The starting design is an 82-residue minibinder with a β-sheet, and it has no well-defined position on its target, an M35 family metallo-endopeptidase from Burkholderiaceae. All structures and binding effects here are computed rather than measured, and may be mistaken.

Target sequence: MQLRDEGADLVKERLNRLAEWAPEERRRVWTWFGVSDHEIRHTLITGLTATLGVMRSLGPGNFLRADPVLDRSLGCLPTNKNVGTVAHVCGPDTETHTISIHEEFCTIRDRSRAATSKLSTIIHECTHFKDTFGASDPKYGITRFLPEWGQCNPEMAIKNADSISAYVIWLD

Starting binder sequence: VSRSFTLPLNDGGTVEVEIRPGDDDEIVFVMVLATRRDDDGERVRSAFADIEKAGLSAAELAERVEATARRFARELIEELAR

This is the structural model for those sequences.
Amino acid sequence: MQLRDEGADLVKERLNRLAEWAPEERRRVWTWFGVSDHEIRHTLITGLTATLGVMRSLGPGNFLRADPVLDRSLGCLPTNKNVGTVAHVCGPDTETHTISIHEEFCTIRDRSRAATSKLSTIIHECTHFKDTFGASDPKYGITRFLPEWGQCNPEMAIKNADSISAYVIWLD
Amino acid sequence: VSRSFTLPLNDGGTVEVEIRPGDDDEIVFVMVLATRRDDDGERVRSAFADIEKAGLSAAELAERVEATARRFARELIEELAR
């Protein structure tokens, strides 16, 4: 639960910066998403507000072992077994916001401001819910090279869970 | 001129209001963020708008901004109270 609170605080800070909309924040938005207009500002505020609410409502009961029966009960088809998957959610599950945890989640670092971690994974998964961003995964990997991909693919970057979570966690 | 303030609620929640002039001088950004803690956890909602300055006197703009912020606050408080 400490990582949930830390992730929520990072999301809240980002919302404060989006509300200020200073030149530095406009540059950061452009860096990750390839655009910096009012439309993307409004999309990020809407989605991150919802993400913040979900994250602050998470408790231990929201984190369950990944299970195909669970996926169906939440309203989704069972998730395919992908190598390296650490967690997943059912996007339509806006009632429980259940995060399905895979064994690999225990093997990744707790925190990073520059790479995938348990911290960024919690944020990443919360962006998938239809009542937050409804994000997908066109590009995996929080790296220093993800911004270049986003700049070349702005329509996909705003729908990309790792781009959103990287935007939130990245230390300048 | 940016203005930011927080109003506490009796149930331990808050309403935060942010009023930020737009960079191009054509808009004023108004955002209200409301939080309520209950037995099921914490719920968060926001509302925001760009208010165009064109066609408004300074007094009309200030009135519109405040009215918008008050309306958002009322609506969010009501939504969270259900």
């Amino acid at each position: 639960m400490q990582l949930r609170d830390e992730g929520a605080d990072l999301v809240k800070e980002r919302l404060n910066r989006l509300a200020e909309w200073a030149p530095e924040e406009r540059r950061r938005v452009w860096t990750w998403f390839g655009v910096s207009d009012h439309e993307i500002r409004h999309t990020l505020i809407t989605g991150l507000t919802a993400t913040l609410g979900v994250m602050r409502s998470l408790g231990p009961g929201n984190f369950l072992r990944a299970d195909p029966v669970l996926d169906r009960s939440l309203g989704c088809l069972p998730t395919n077994k992908n190598v390296g998957t650490v967690a997943h959610v059912c996007g339509p599950d806006t009632e429980t916001h259940t995060i399905s945890i895979h064994e690999e989640f225990c093997t990744i670092r707790d925190r990073s401001r520059a790479a995938t971690s348990k911290l960024s994974t919690i944020i990443h998964e919360c962006t998938h819910f239809k009542d937050t961003f409804g994000a997908s995964d066109p590009k995996y990997g929080i790296t220093r090279f993800l911004p270049e991909w986003g700049q070349c693919n702005p329509e996909m970057a705003i729908k990309n869970a790792d781009s959103i979570s990287a935007y939130v966690i990245w230390l300048d | 001129v940016s203005r930011s303030f927080t109003l506490p609620l009796n149930d331990g929640g808050t309403v935060e209001v942010e009023i930020r002039p737009g960079d191009d001088d054509e808009i004023v950004f108004v955002m209200v963020l409301a939080t309520r803690r209950d037995d099921d956890g914490e719920r968060v909602r926001s509302a925001f708008a760009d208010i165009e300055k064109a066609g408004l006197s300074a007094a009309e703009l200030a009135e519109r901004v405040e009215a918008t912020a008050r309306r958002f606050a009322r609506e969010l408080i009501e939504e969270l109270a259900r």

Each trial mutates the template, meaning the best design so far.

## Trial 1: F29S/S46E

The binder's Phe29, on strand 3, becomes serine, and Ser46, on strand 4, becomes glutamate. Neither has an identifiable partner beforehand. Binding-wise, the variant is predicted to be impaired. Its placement is also uncertain, so contacts cannot explain why, and the template stands.

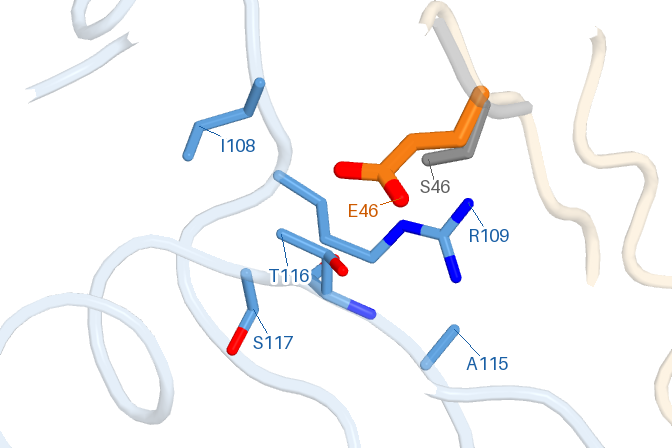
S46E near target Ile108, Arg109 and Thr116, with the old binder laid onto the new pose, the old side chain gray, the new one orange and target residues blue. These views use one predicted model apiece and draw its polar contacts as dashes; the text follows the consensus of the predictions, so the two can differ.

## Trial 2: E18D/L33S

Binder Glu18, on strand 2, is shortened, and Leu33, on strand 3, becomes small and polar. Neither has known contacts. With E18D/L33S, the modelled binder appears to hold the target less tightly. It still does not settle anywhere, and the pair is dropped.

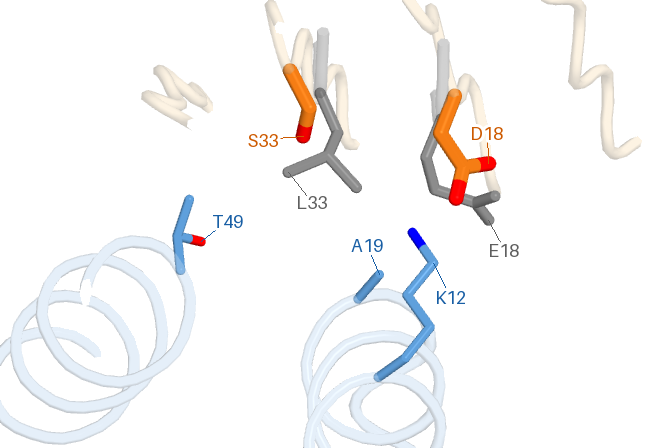
E18D/L33S with target Lys12, Ala19 and Thr49.

## Trial 3: D50T

Threonine removes the charge of binder Asp50, on strand 4, whose partners are undefined. There is reason to expect that D50T weakens binding. No reliable interface emerges to suggest a cause, and aspartate stays.

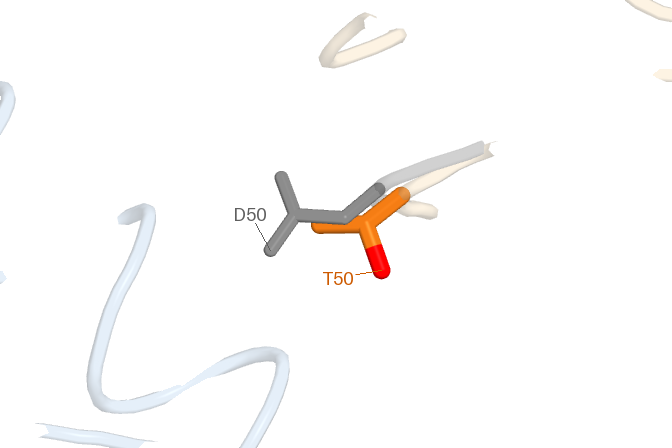
D50T, with the old binder overlaid on the new pose and no target residue near enough to draw.

## Trial 4: V44Q

Binder Val44, on strand 4 and without assigned contacts, becomes a longer, polar glutamine. Predicted recognition of the target is poorer than in the template. The complex remains too uncertain to interpret, and valine is kept.

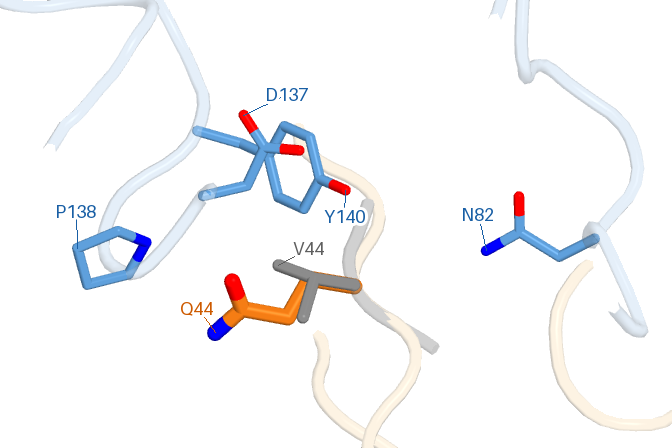
V44Q near target Asn82, Asp137 and Tyr140, with the old binder overlaid on the new pose.

## Trial 5: D23E/F48T

Binder Asp23, on strand 2, is lengthened, while Phe48, on strand 4, loses its ring. What they touch is unknown. If these mutations were made, binding would probably be compromised. The variant offers no dependable contacts to explain this and is set aside.

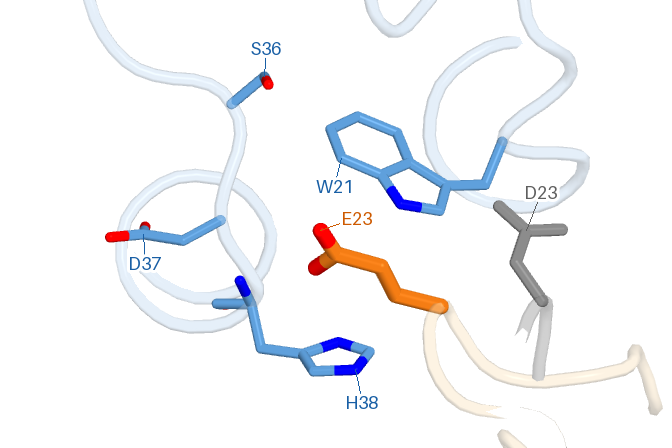
D23E near target Trp21, Asp37 and His38, with the old binder overlaid on the new pose.

## Trial 6: D23N/D50N

Binder Asp23 and Asp50, still without clear partners, become neutral amides of similar size. The predictions suggest that this leaves the binder less able to bind. Its position stays unresolved, and the starting design remains the template.

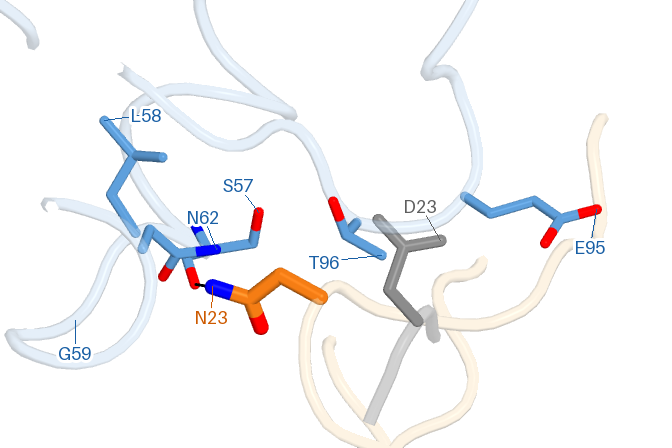
D23N near target Ser57, Asn62 and Glu95, with the old binder overlaid on the new pose.

## Trial 7: G22S

Binder Gly22, on strand 2 with no established contact, gains a small hydroxyl-bearing side chain. Predicted binding is greatly improved, and G22S enters the template.

The binder now takes a definite position, with its sheet against a helical face of the target. Ser22 hydrogen-bonds to the target's Arg41 and the backbone of Ala19. These bonds may anchor the sheet, and replacing flexible glycine may also steady the strand.

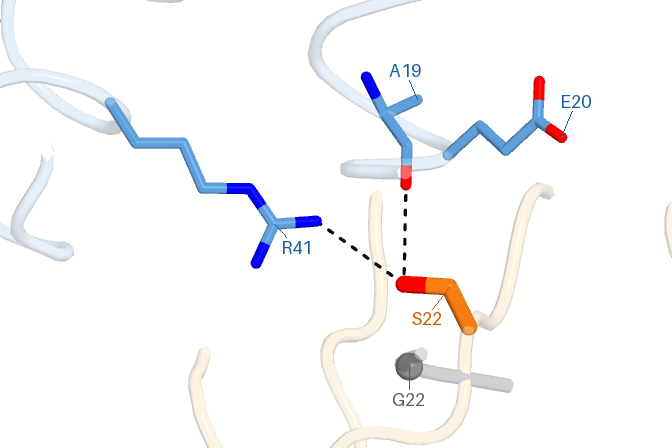
G22S with target Ala19, Glu20 and Arg41, the old binder overlaid on the new pose.

## Trial 8: F29G

Binder Phe29 now rests against target Arg41 and Ile45, and glycine removes its whole side chain. With F29G, the binder is predicted to bind far less tightly. It loses its defined position, probably because the ring fills space at the interface and glycine supports a strand poorly. Phe29 stays.

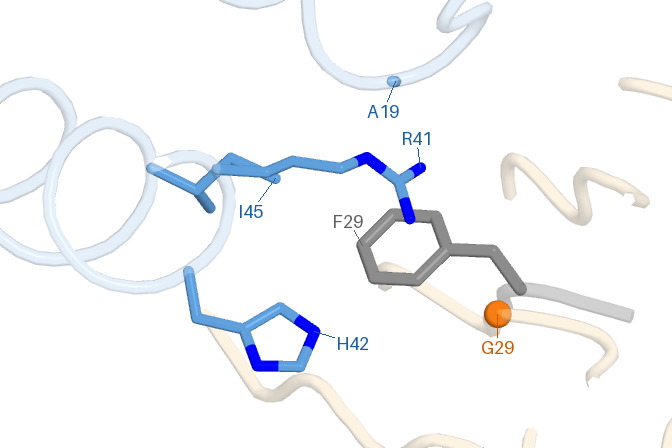
F29G with target Ala19, Arg41, His42 and Ile45.

## Trial 9: L33A

Binder Leu33, which lies against target Lys12, is trimmed to alanine. There is reason to expect much weaker binding, and the mutation is dropped. The binder no longer docks reliably. Lysine has a long hydrocarbon stem, which leucine can cover and alanine may be too short to reach.

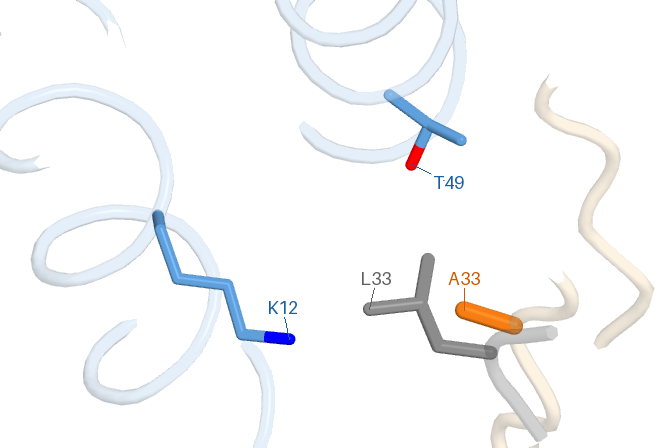
L33A with target Lys12 and Thr49.

## Trial 10: V44S

Serine replaces binder Val44, which touches target Leu52 and Gly53. Computed recognition is far poorer than in the template, with no settled placement. A glycine leaves a shallow hollow on a helix, and nonpolar valine plausibly covers it better than a small hydroxyl group does. Valine is retained.

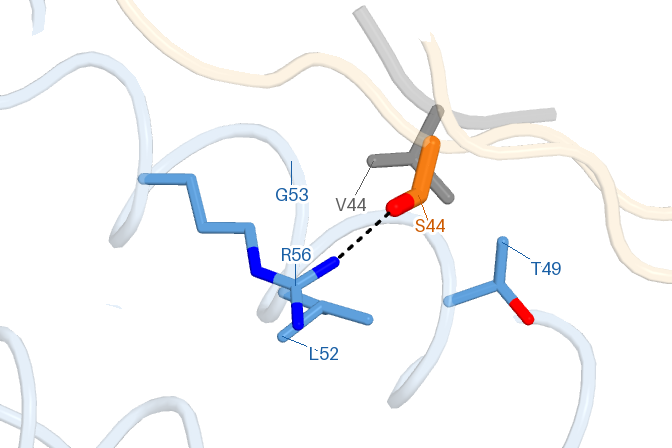
V44S with target Thr49, Leu52, Gly53 and Arg56.

## Trial 11: S46V

Binder Ser46 touches target Thr49 and hydrogen-bonds to it, a bond that valine's side chain cannot make. If S46V were made, binding would probably be improved, so it joins the template.

Val46 packs against target Ile45 and Thr49, and binder Val44 now reaches Thr49 too. The broader nonpolar contact, perhaps helped by valine's preference for strands, seems to outweigh the lost bond. A surface hydrogen bond often earns little, because water can supply a substitute.

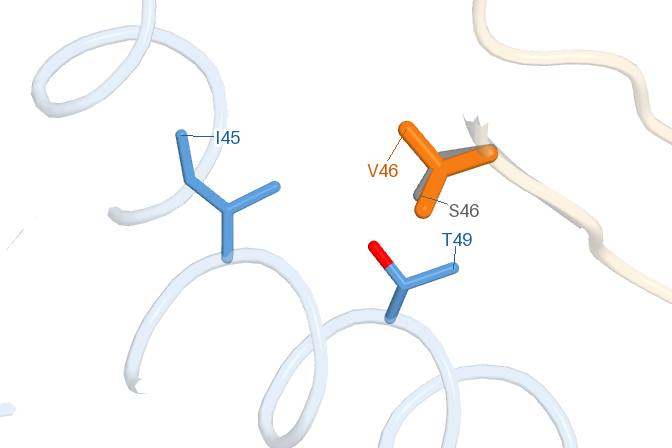
S46V with target Ile45 and Thr49.

## Trial 12: R37I/V46L

Binder Arg37, on strand 3 near the similarly charged target Arg56, becomes isoleucine. Binder Val46, against target Ile45 and Thr49, becomes leucine. The pair is expected to leave the binder much less able to bind, and is not carried forward.

Ile37 makes no lasting contact. Leu46 keeps valine's partners, but binder Val44 loses target Thr49. Any relief of charge repulsion is apparently outweighed, though this trial alone cannot say which mutation is responsible.

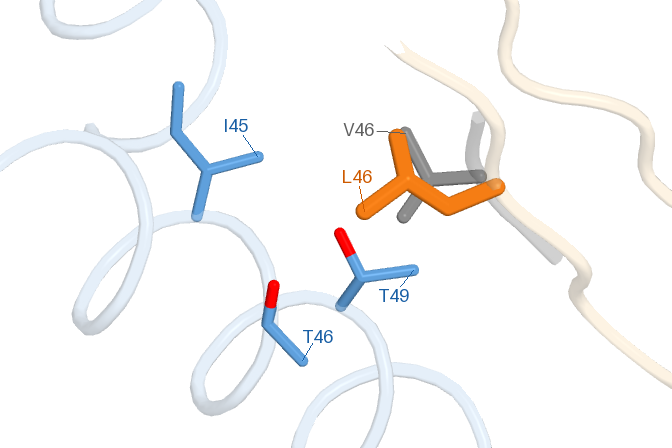
V46L with target Ile45, Thr46 and Thr49.

## Trial 13: V44E

Glutamate replaces binder Val44, which now sits against target Thr49, Leu52 and Gly53. In terms of binding, the variant is predicted to be severely impaired, and valine stays. The defined pose disappears, perhaps because burying a charge here is costly. Glutamine, serine and glutamate have all fared worse, which suggests a need for a nonpolar side chain.

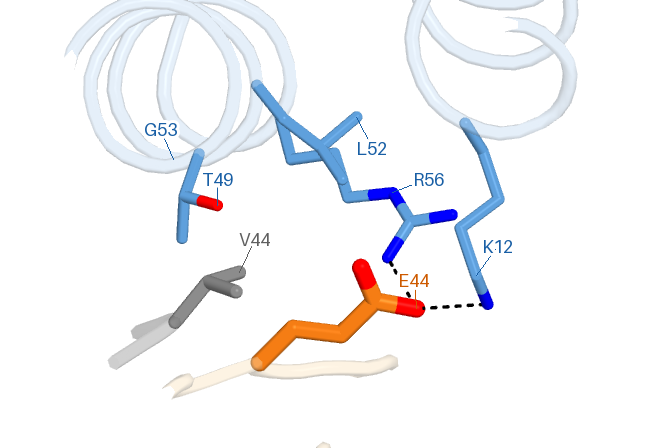
V44E with target Thr49, Leu52, Gly53 and Arg56.

## Trial 14: V46L

Binder Val46, in contact with target Ile45 and Thr49, becomes leucine, this time alone. With V46L, the modelled binder appears to bind far less tightly, so the template is unchanged.

Leucine touches the same residues, so the contacts do not explain the drop. Shape may: valine is compact and branches next to the backbone, whereas leucine reaches farther and could hold the sheet off the helix. V46L could thus account for the loss in trial 12, leaving the effect of R37I unknown.

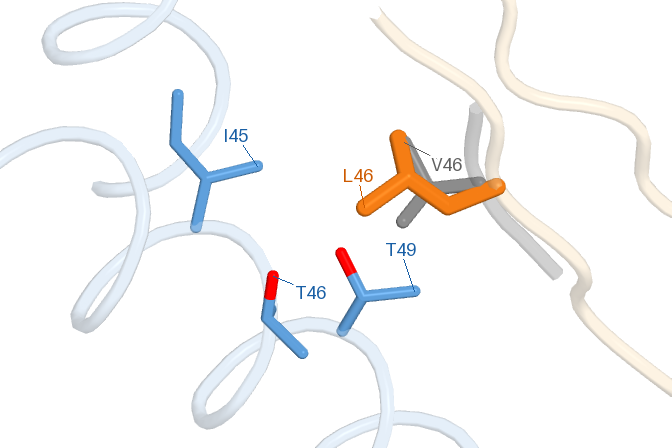
V46L beside target Ile45, Thr46 and Thr49.

## Trial 15: S2R/R20T

Binder Ser2, a loop residue with no persistent contact, becomes arginine, while Arg20, on strand 2, becomes threonine. Arg20 touches target Asn16 and Ala19, hydrogen-bonds to Asn16 and forms a salt bridge with Glu20, but also lies near the target's positive Lys12. There is reason to expect stronger binding from S2R/R20T, and both mutations enter the template.

Arg2 takes over the salt bridge and lies against target Asn16, hydrogen-bonding to its side chain and backbone. Thr20 keeps the Ala19 contact. Moving the arginine seems to preserve its useful interactions while easing repulsion from Lys12, although neither mutation is tested alone.

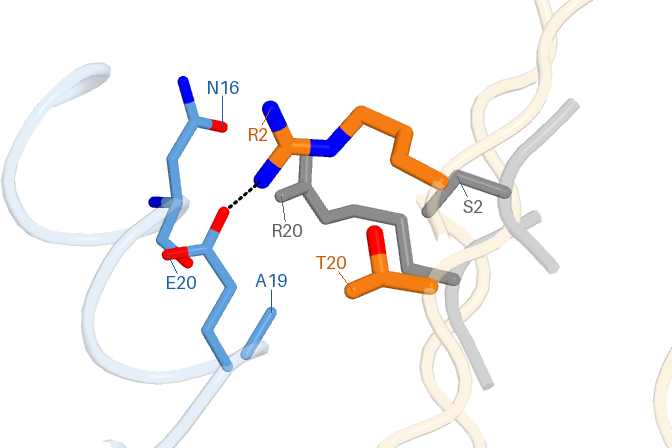
S2R/R20T with target Asn16, Ala19 and Glu20.

## Trial 16: D50W

Binder Asp50, which hydrogen-bonds to target His42, becomes a bulky tryptophan. Predicted recognition is far poorer than in the template, and aspartate is kept. The binder has no dependable placement, possibly through loss of that bond or through crowding. Threonine and asparagine also fared worse, albeit before the binder had settled, and asparagine only alongside another mutation.

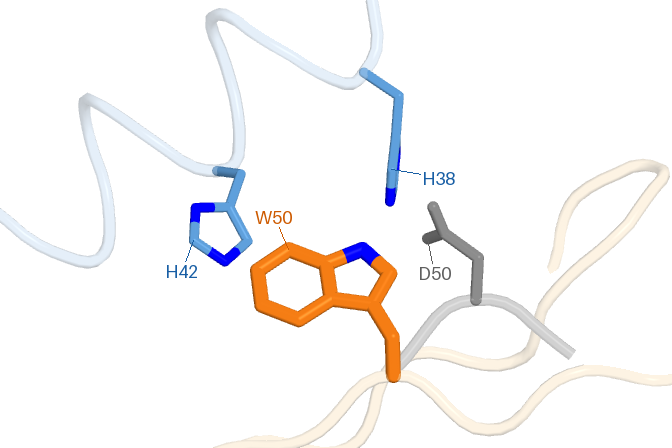
D50W with target His38 and His42.

## Trial 17: S22V/F48H

Valine replaces binder Ser22, which touches target Glu20 and hydrogen-bonds to Arg41 and the Ala19 backbone. Histidine replaces binder Phe48, which lies on target His42 and Ile45. If S22V/F48H were made, binding would probably be badly compromised, so neither is adopted.

Val22 keeps only the Glu20 contact, and His48 only His42. Binder Phe29 gains target Ala19 as Thr20 loses it, and binder Asp24 and Ile27 both leave target His38. The sheet seems to shift as hydrogen bonds and nonpolar packing are lost, but the mutations' effects cannot be separated.

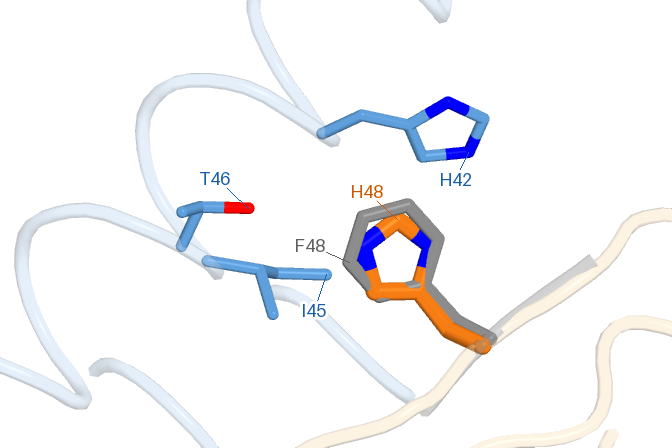
F48H with target His42, Ile45 and Thr46.

## The resulting design and what the target favors

The best design carries S2R/R20T/G22S/S46V. It has a confidently modelled interface and is predicted to bind far better than the start.

Final binder sequence: VRRSFTLPLNDGGTVEVEITPSDDDEIVFVMVLATRRDDDGERVRVAFADIEKAGLSAAELAERVEATARRFARELIEELAR

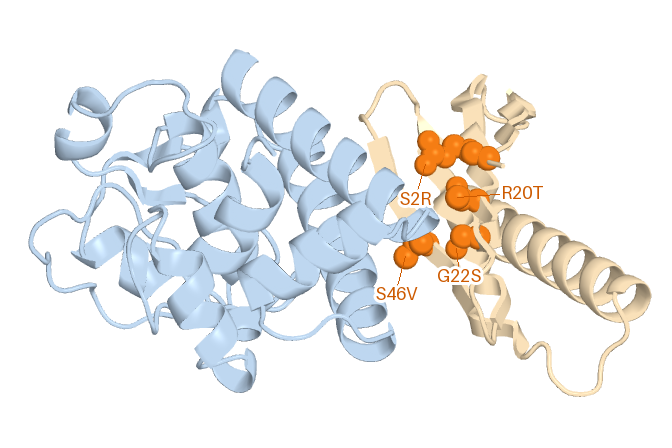
The whole final complex, with the target pale blue, the binder pale orange and the side chains changed by S2R/R20T/G22S/S46V as orange spheres.

The predictions favor a sheet with a nonpolar center laid across the target's helices. Binder Phe29, Met31, Val46 and Phe48 gather around target Ile45, while binder Val44 covers target Thr49 and Gly53, and binder Leu33 meets target Lys12. Among the residues tried, large hydrophobic side chains suit positions 29 and 33, and probably 48, while compact valine suits 44 and 46.

Around this center, the predictions favor matched polar groups. The clearest is serine at binder position 22, bonding to target Ala19 and Arg41. Binder Arg2, paired with a small Thr20, engages target Asn16 and Glu20. The binder's acidic Glu18, Asp24 and Glu42 form salt bridges with target Lys12, Arg26 and Arg56 respectively, though none is tested alone, and binder Asp50 bonds to target His42.

In the binder, the predictions argue against trimming positions 29 or 33, putting a polar or charged residue at 44, lengthening 46 to leucine, placing tryptophan at 50, or giving up the hydroxyl at 22 together with the phenyl ring at 48.